# Minibinder mutations at the interface with a Fic/DOC family protein

The target was a Fic/DOC family protein from Alphaproteobacteria.

Target sequence: MPVGSFDLKHLRAIHRHLFQDIFDWAGEIRTVEIAKGGNQFQFRRYIETGMADVHRRIVAAGFLRGLSATTFARHAGPIMGDVNYAHPFREGNGRTQLHCLRQLADQAGHALHLTRIAPAAWLHASKEAHFARYDAMGQAIASAIPR

Starting binder: SEQEGKELAVVLRRAVGNHSKVMKPAELEEYLKDVIALVEMKIRQAPSPALEKLLKELEEHLEEAKKEAEEDRRRQ

Computed backbone of the complex, before any changes:
Amino acid sequence: MPVGSFDLKHLRAIHRHLFQDIFDWAGEIRTVEIAKGGNQFQFRRYIETGMADVHRRIVAAGFLRGLSATTFARHAGPIMGDVNYAHPFREGNGRTQLHCLRQLADQAGHALHLTRIAPAAWLHASKEAHFARYDAMGQAIASAIPR
Amino acid sequence: SEQEGKELAVVLRRAVGNHSKVMKPAELEEYLKDVIALVEMKIRQAPSPALEKLLKELEEHLEEAKKEAEEDRRRQ
């Protein structure tokens, strides 16, 4: 899994790694506007700006190091929710995001087990986060970190 | 529904707030025009007091961004 600085370049590298044998556009930022259930994701034109804001917040928070698992999850929720709003790829945003989240947790000293996050729970948390309700995402992240 | 309008208003208000911190005035002007166009479309589909309030806030923000972009051009 490619390592990086948790910016859009890093997300693109992860997406390419995961999907290079599935999509000929793996690692490419989408060229179309997308919506899910009538809810608009970030304008294609502003994906880079949105991801730069997320990256700035990760850096300003010291990559969430020095936090308990509970506090890490609470702060990671809004960050991951805003990555979901940016939605940089045509497909595979969720899986790319989860692998990025695992790397962020690992370097912060938290063993995050992706298999503990039920796909339905992540989908629900992502839908909630789209409307800036981040509690479910924080809870899903917290459930993935053993005590 | 009005609940959907309230939810969209929250999302867009947060996104605008985040982007205002990093965008230059001319870029912010263009972004706010795009957001306003989206909000106007959503209001036409389903009237919403929350979206009407957001639209007014966005229009005020756009006017501020236009003034700052004009000032930046004069300094160059």

All structures and outcomes here come from computation, and no affinity was measured.

## Helix 2 and the loop before it

In the first step, binder mutation Asp34→Ser was predicted to be strongly detrimental relative to the starting design, the initial reference. Asp34 had formed a salt bridge with target Arg45, hydrogen-bonded to Tyr46 and rested against Phe43 and Tyr46. The variant could not be placed reliably, perhaps because serine lacks both the charge and the reach.

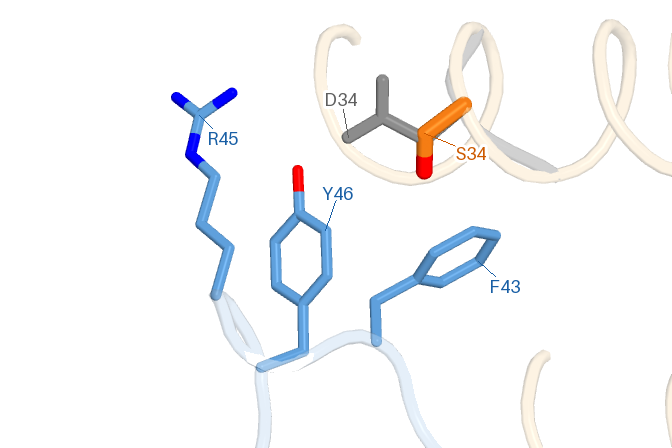
Asp34→Ser, overlaid on the earlier pose beside target Phe43, Arg45 and Tyr46, with the old side chain gray, the new one orange and target residues blue. Dashes in these pictures mark polar contacts in a single prediction; the description keeps to bonds found in a majority of the models.

With Gln3→His + His19→Gln + Met23→Ala, predicted affinity fell sharply. Gln3 had made no stable contact, but His19 had hydrogen-bonded to target Gln42 and touched Thr49, and Met23 had covered Tyr46 and Thr49. No dependable pose emerged, and no single mutation could be blamed.

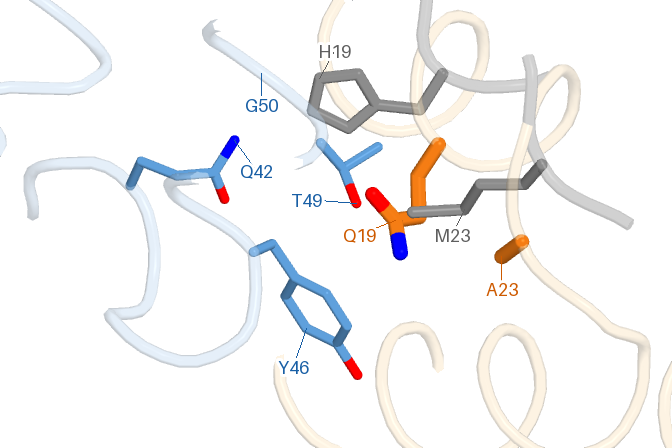
His19→Gln + Met23→Ala near target Gln42, Tyr46 and Thr49.

The Glu27→Leu mutant looked like a large improvement in the model and became the reference. Glu27 had lacked a stable contact, whereas leucine grazed target Tyr46 and Thr49, whose ring and methyl group plausibly suit a nonpolar neighbor. Elsewhere, binder Glu30 gained a salt bridge with target Arg45 and binder Val11 reached target His130, although binder Asn18 and Lys42 lost contacts. The benefit may therefore have been partly indirect.

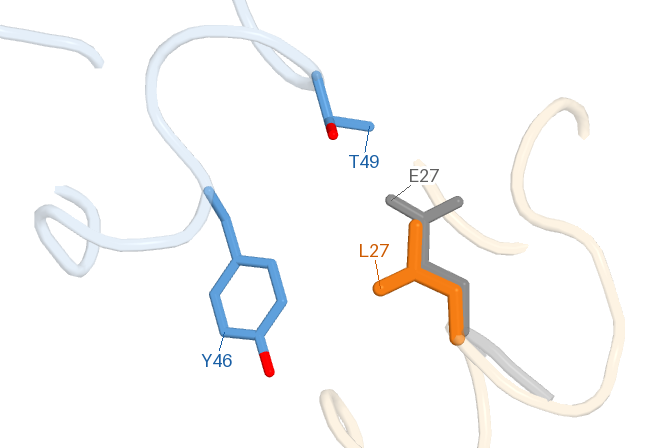
Glu27→Leu beside target Tyr46 and Thr49.

The Leu38→Phe variant was predicted to bind worse than this reference. Both side chains lay against target Gln40 and Phe43, but binder Asp34 lost its contact with Phe43, suggesting that the larger ring disturbed the neighboring fit.

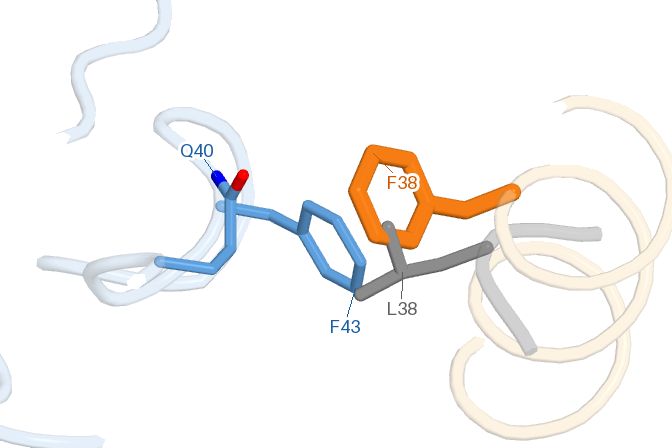
Leu38→Phe beside target Gln40 and Phe43.

## The end of helix 1 and its neighbors

As a result of Asn18→Glu, predicted affinity was lost. Asn18 had lightly touched target Asp53, Arg57 and Asp82, while glutamate brushed only Arg57. A negative charge was probably ill suited to a site flanked by two aspartates.

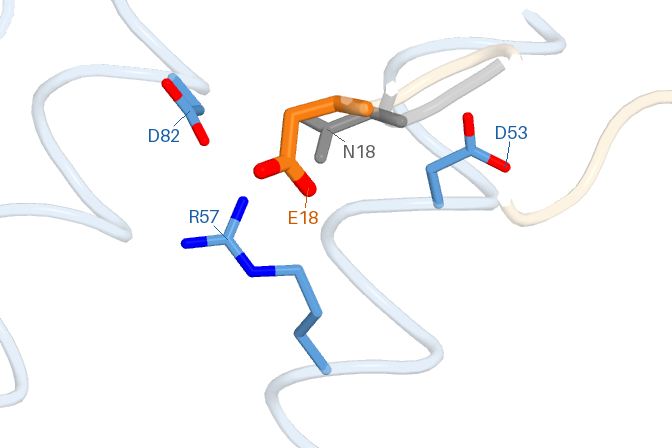
Asn18→Glu near target Asp53, Arg57 and Asp82.

Asn18→Arg + Tyr31→Phe + Leu38→Phe was expected to be highly detrimental to binding, and its pose was uncertain. The step lengthened residue 18 and removed the hydroxyl of Tyr31, which had lain against target Phe43 and Tyr46 and shared a backbone hydrogen bond with the latter. Leu38→Phe had already been unfavorable alone, so the effects of the other two remained unresolved.

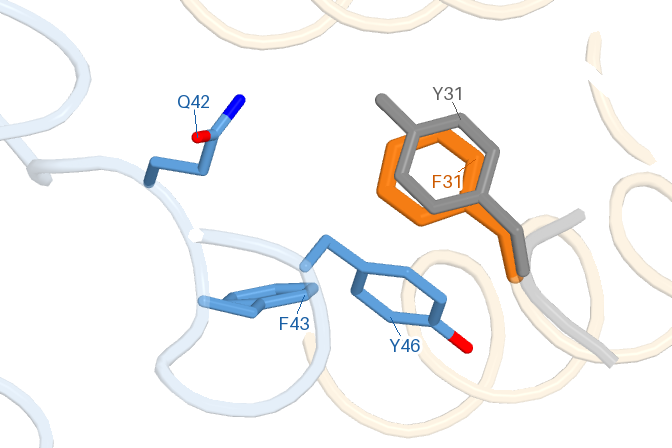
Tyr31→Phe near target Gln42, Phe43 and Tyr46.

With Met23→Leu, computed affinity dropped far below that of the reference. Methionine had nestled against target Tyr46 and Thr49, and the variant had no reliable placement. Since both residues are nonpolar, the branched shape of leucine may have been the difficulty in this loop.

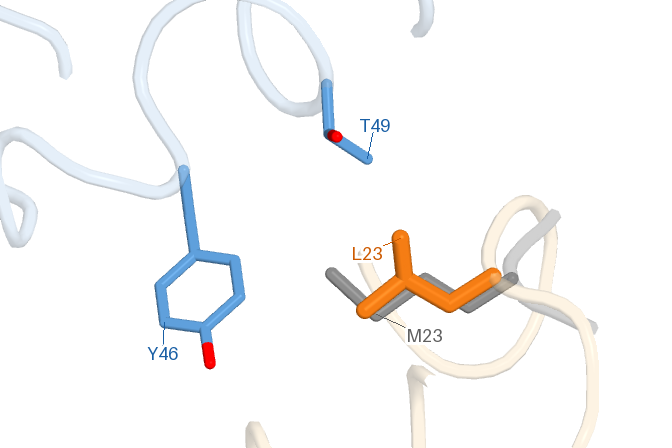
Met23→Leu, overlaid on the earlier pose beside target Tyr46 and Thr49.

## Helix 1 and the target surface around Phe131

The Glu7→Met + Arg14→Tyr + Glu30→Asp mutant looked like a major step backward in the prediction. Met7 still met target Phe131, and Asp30 kept the salt bridge with target Arg45. Tyr14 hydrogen-bonded to target Arg57 and Asp82, but gave up the arginine's salt bridge with Asp82 and its contacts with Tyr134. That exchange was a plausible cost, though it was not tested alone.

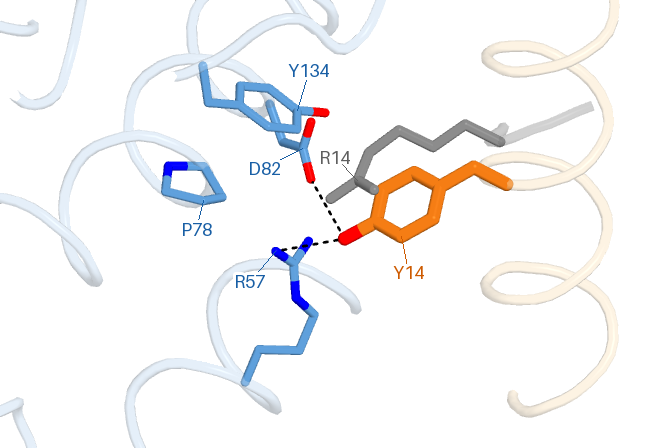
Arg14→Tyr among target Arg57, Asp82 and Tyr134.

Predicted binding of the Glu7→Phe variant was judged far worse. Glutamate had leaned on target Phe131, and the new ring also reached Gly38 and His130. These added contacts did not account for the decline.

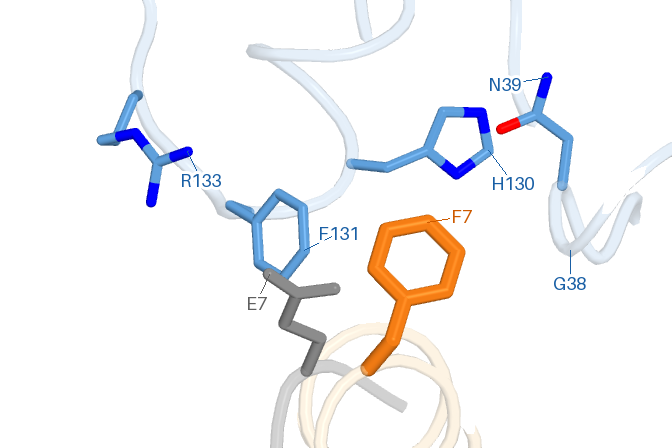
Glu7→Phe near target Gly38, His130 and Phe131.

Glu7→Ser also cost predicted affinity, though less severely. Serine retained the contact with target Phe131 and hydrogen-bonded to Arg133, so the contacts again offered no clear cause.

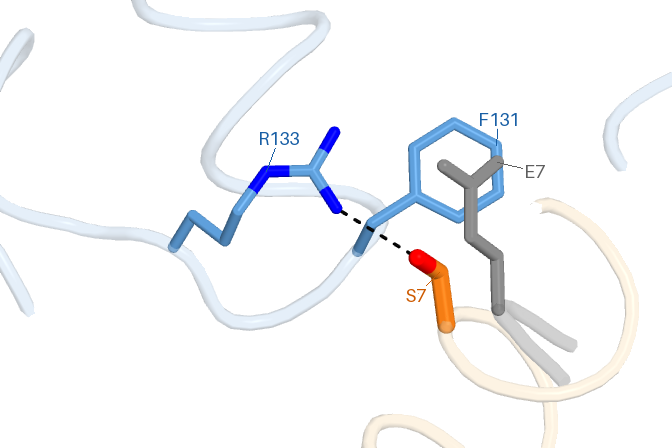
Glu7→Ser beside target Phe131 and Arg133.

Glu7→Arg was likely, by computation, to be very detrimental. Contact with target Phe131 persisted. A positive charge near target Arg133 may have been unwelcome, although charge could not explain the losses with phenylalanine and serine.

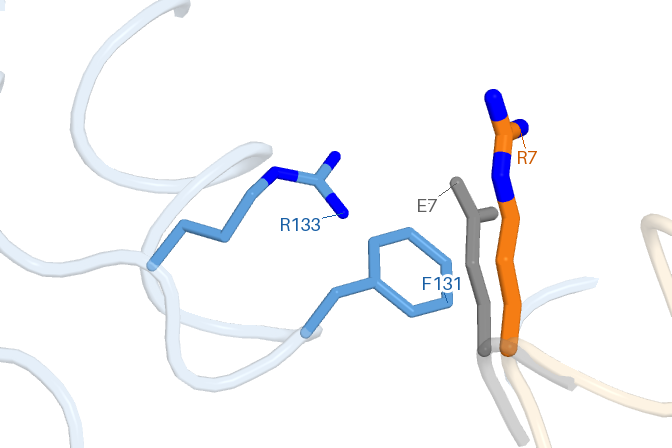
Glu7→Arg beside target Phe131 and Arg133.

## Helix 3

With Glu64→Lys, predicted affinity increased, and the mutation was carried forward. Neither residue made a lasting contact with the target, so direct interactions did not explain the gain.

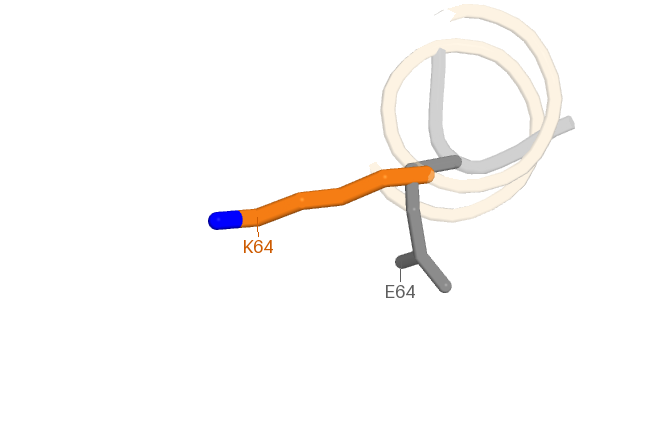
Glu64→Lys, with no target residue close enough to be drawn.

## Helices 1 and 2 around target Phe43, Tyr46 and Thr49

The Leu12→Phe + His19→Ser + Asp34→Ile mutant looked like a severe setback in the model, with no trustworthy pose. Leu12 had only skimmed target Tyr85, and His19 had hydrogen-bonded to target Gln42. Isoleucine could not reproduce the polar bonds of Asp34 with target Arg45 and Tyr46, a possible cause that this step did not isolate.

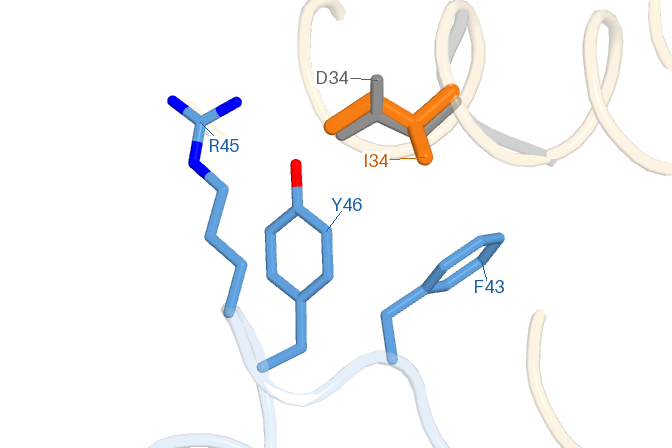
Asp34→Ile, overlaid on the earlier pose beside target Phe43, Arg45 and Tyr46.

Leu38→Phe was evaluated again, now with Lys64 present, and its predicted binding was judged far worse. The ring still met target Gln40 and Phe43, and binder Asp34 again lost Phe43. Binder Arg14 also traded its hydrogen bond with target Tyr134 for contacts with Tyr85, His130 and Ala132, suggesting a shift across the interface.

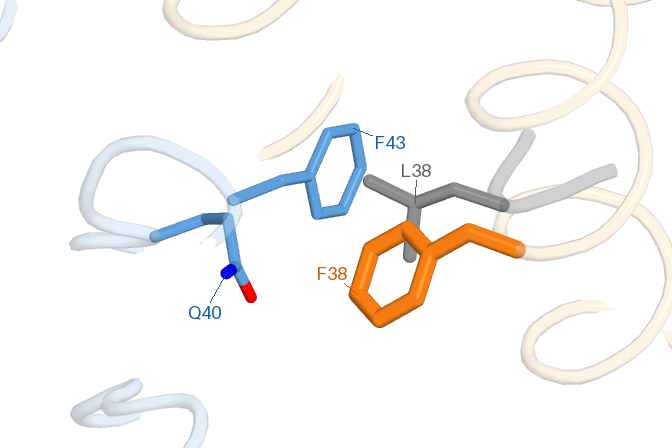
Leu38→Phe next to target Gln40 and Phe43.

Through His19→Ile, predicted affinity was gained, giving a new reference. The hydrogen bond with target Gln42 gave way to packing against Thr49 and Gly50, while binder Tyr31 lost contact with target Phe43. Nonpolar contact with this stretch of target helix was apparently worth more than the polar bond.

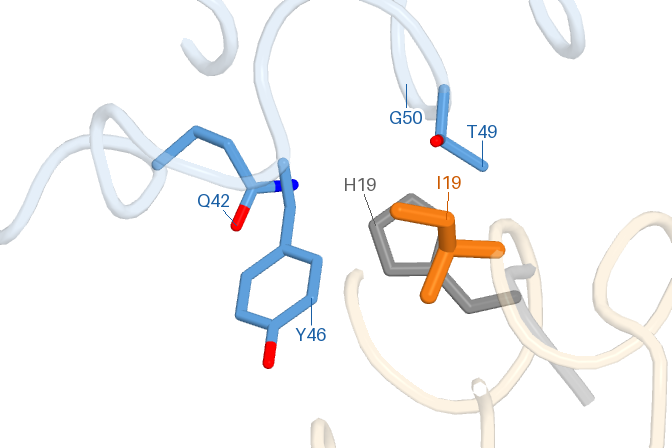
His19→Ile near target Gln42, Thr49 and Gly50.

Glu7→Leu + Lys21→His + Met23→Ala was predicted to be beneficial, and all three mutations were retained. Leu7 stayed against target Phe131, and Ala23 only brushed Thr49, giving up the methionine's contact with Tyr46. Lys21 had held no stable contact, whereas His21 rested on target Arg56 and hydrogen-bonded to it, plausibly because a largely neutral ring suits arginine better than a positive charge does. Binder Arg14 also gained hydrogen bonds to the backbone of target Ala129 and His130. Credit could not be divided, but methionine was evidently dispensable in this setting.

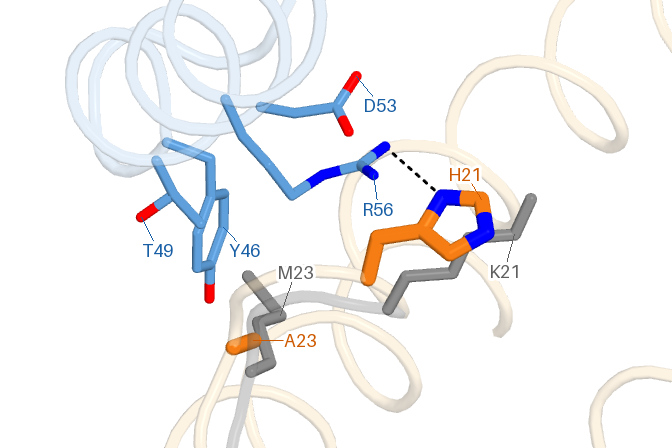
Lys21→His + Met23→Ala near target Tyr46, Thr49, Asp53 and Arg56.

With Asn18→Lys + Ala23→Thr + Asp34→Val, predicted affinity decreased steeply, and no reliable pose was found. Asn18 had touched target Asp53 and hydrogen-bonded to Asp82, and Asp34 had bonded to target Arg45 and Tyr46. Both were replaced, and a branched residue entered the loop beside target Thr49, so any of the three could have contributed.

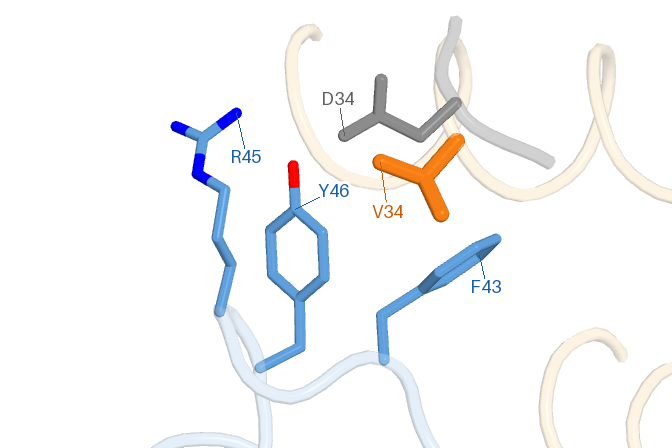
Asp34→Val, overlaid on the earlier pose beside target Phe43, Arg45 and Tyr46.

## The design and the target's preferences

The best design carried Glu7→Leu + His19→Ile + Lys21→His + Met23→Ala + Glu27→Leu + Glu64→Lys. It was predicted to bind far better than the starting design, with a confidently modelled interface.

Final binder: SEQEGKLLAVVLRRAVGNISHVAKPALLEEYLKDVIALVEMKIRQAPSPALEKLLKELEEHLEKAKKEAEEDRRRQ

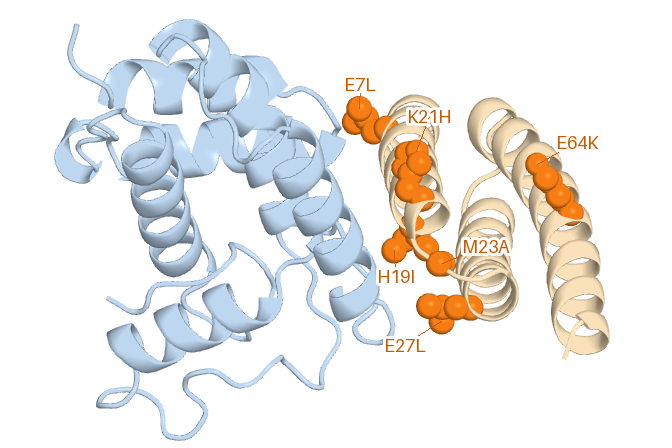
The final complex, with the target pale blue, the binder pale orange and side chains that differ from the start as orange spheres.

On helix 2, the predictions favored acidic binder residues, Asp34 and Glu30, facing target Arg45, with binder Tyr31 and Leu38 against target Tyr46 and Phe43, respectively. Aliphatic side chains at binder positions 19 and 27 suited the surface around target Thr49, which binder Val22 also covered.

On helix 1, the favored design placed binder Leu7, Val11 and Ala15 over the target's aromatic Tyr85, His130 and Phe131. Binder Arg14 paired its positive charge with target Asp82 and also bonded to Tyr134, neutral Asn18 sat between target Asp53 and Asp82, and His21 met target Arg56. Support for Leu7, His21 and Ala23 came only from their combination, and the benefit of Lys64 remained unexplained.

The predictions argued against replacing binder Asp34, and against phenylalanine at 38, glutamate at 18, leucine at 23, and phenylalanine, serine or arginine at 7. Overall, they favored keeping the salt bridges and placing moderately sized nonpolar side chains around them.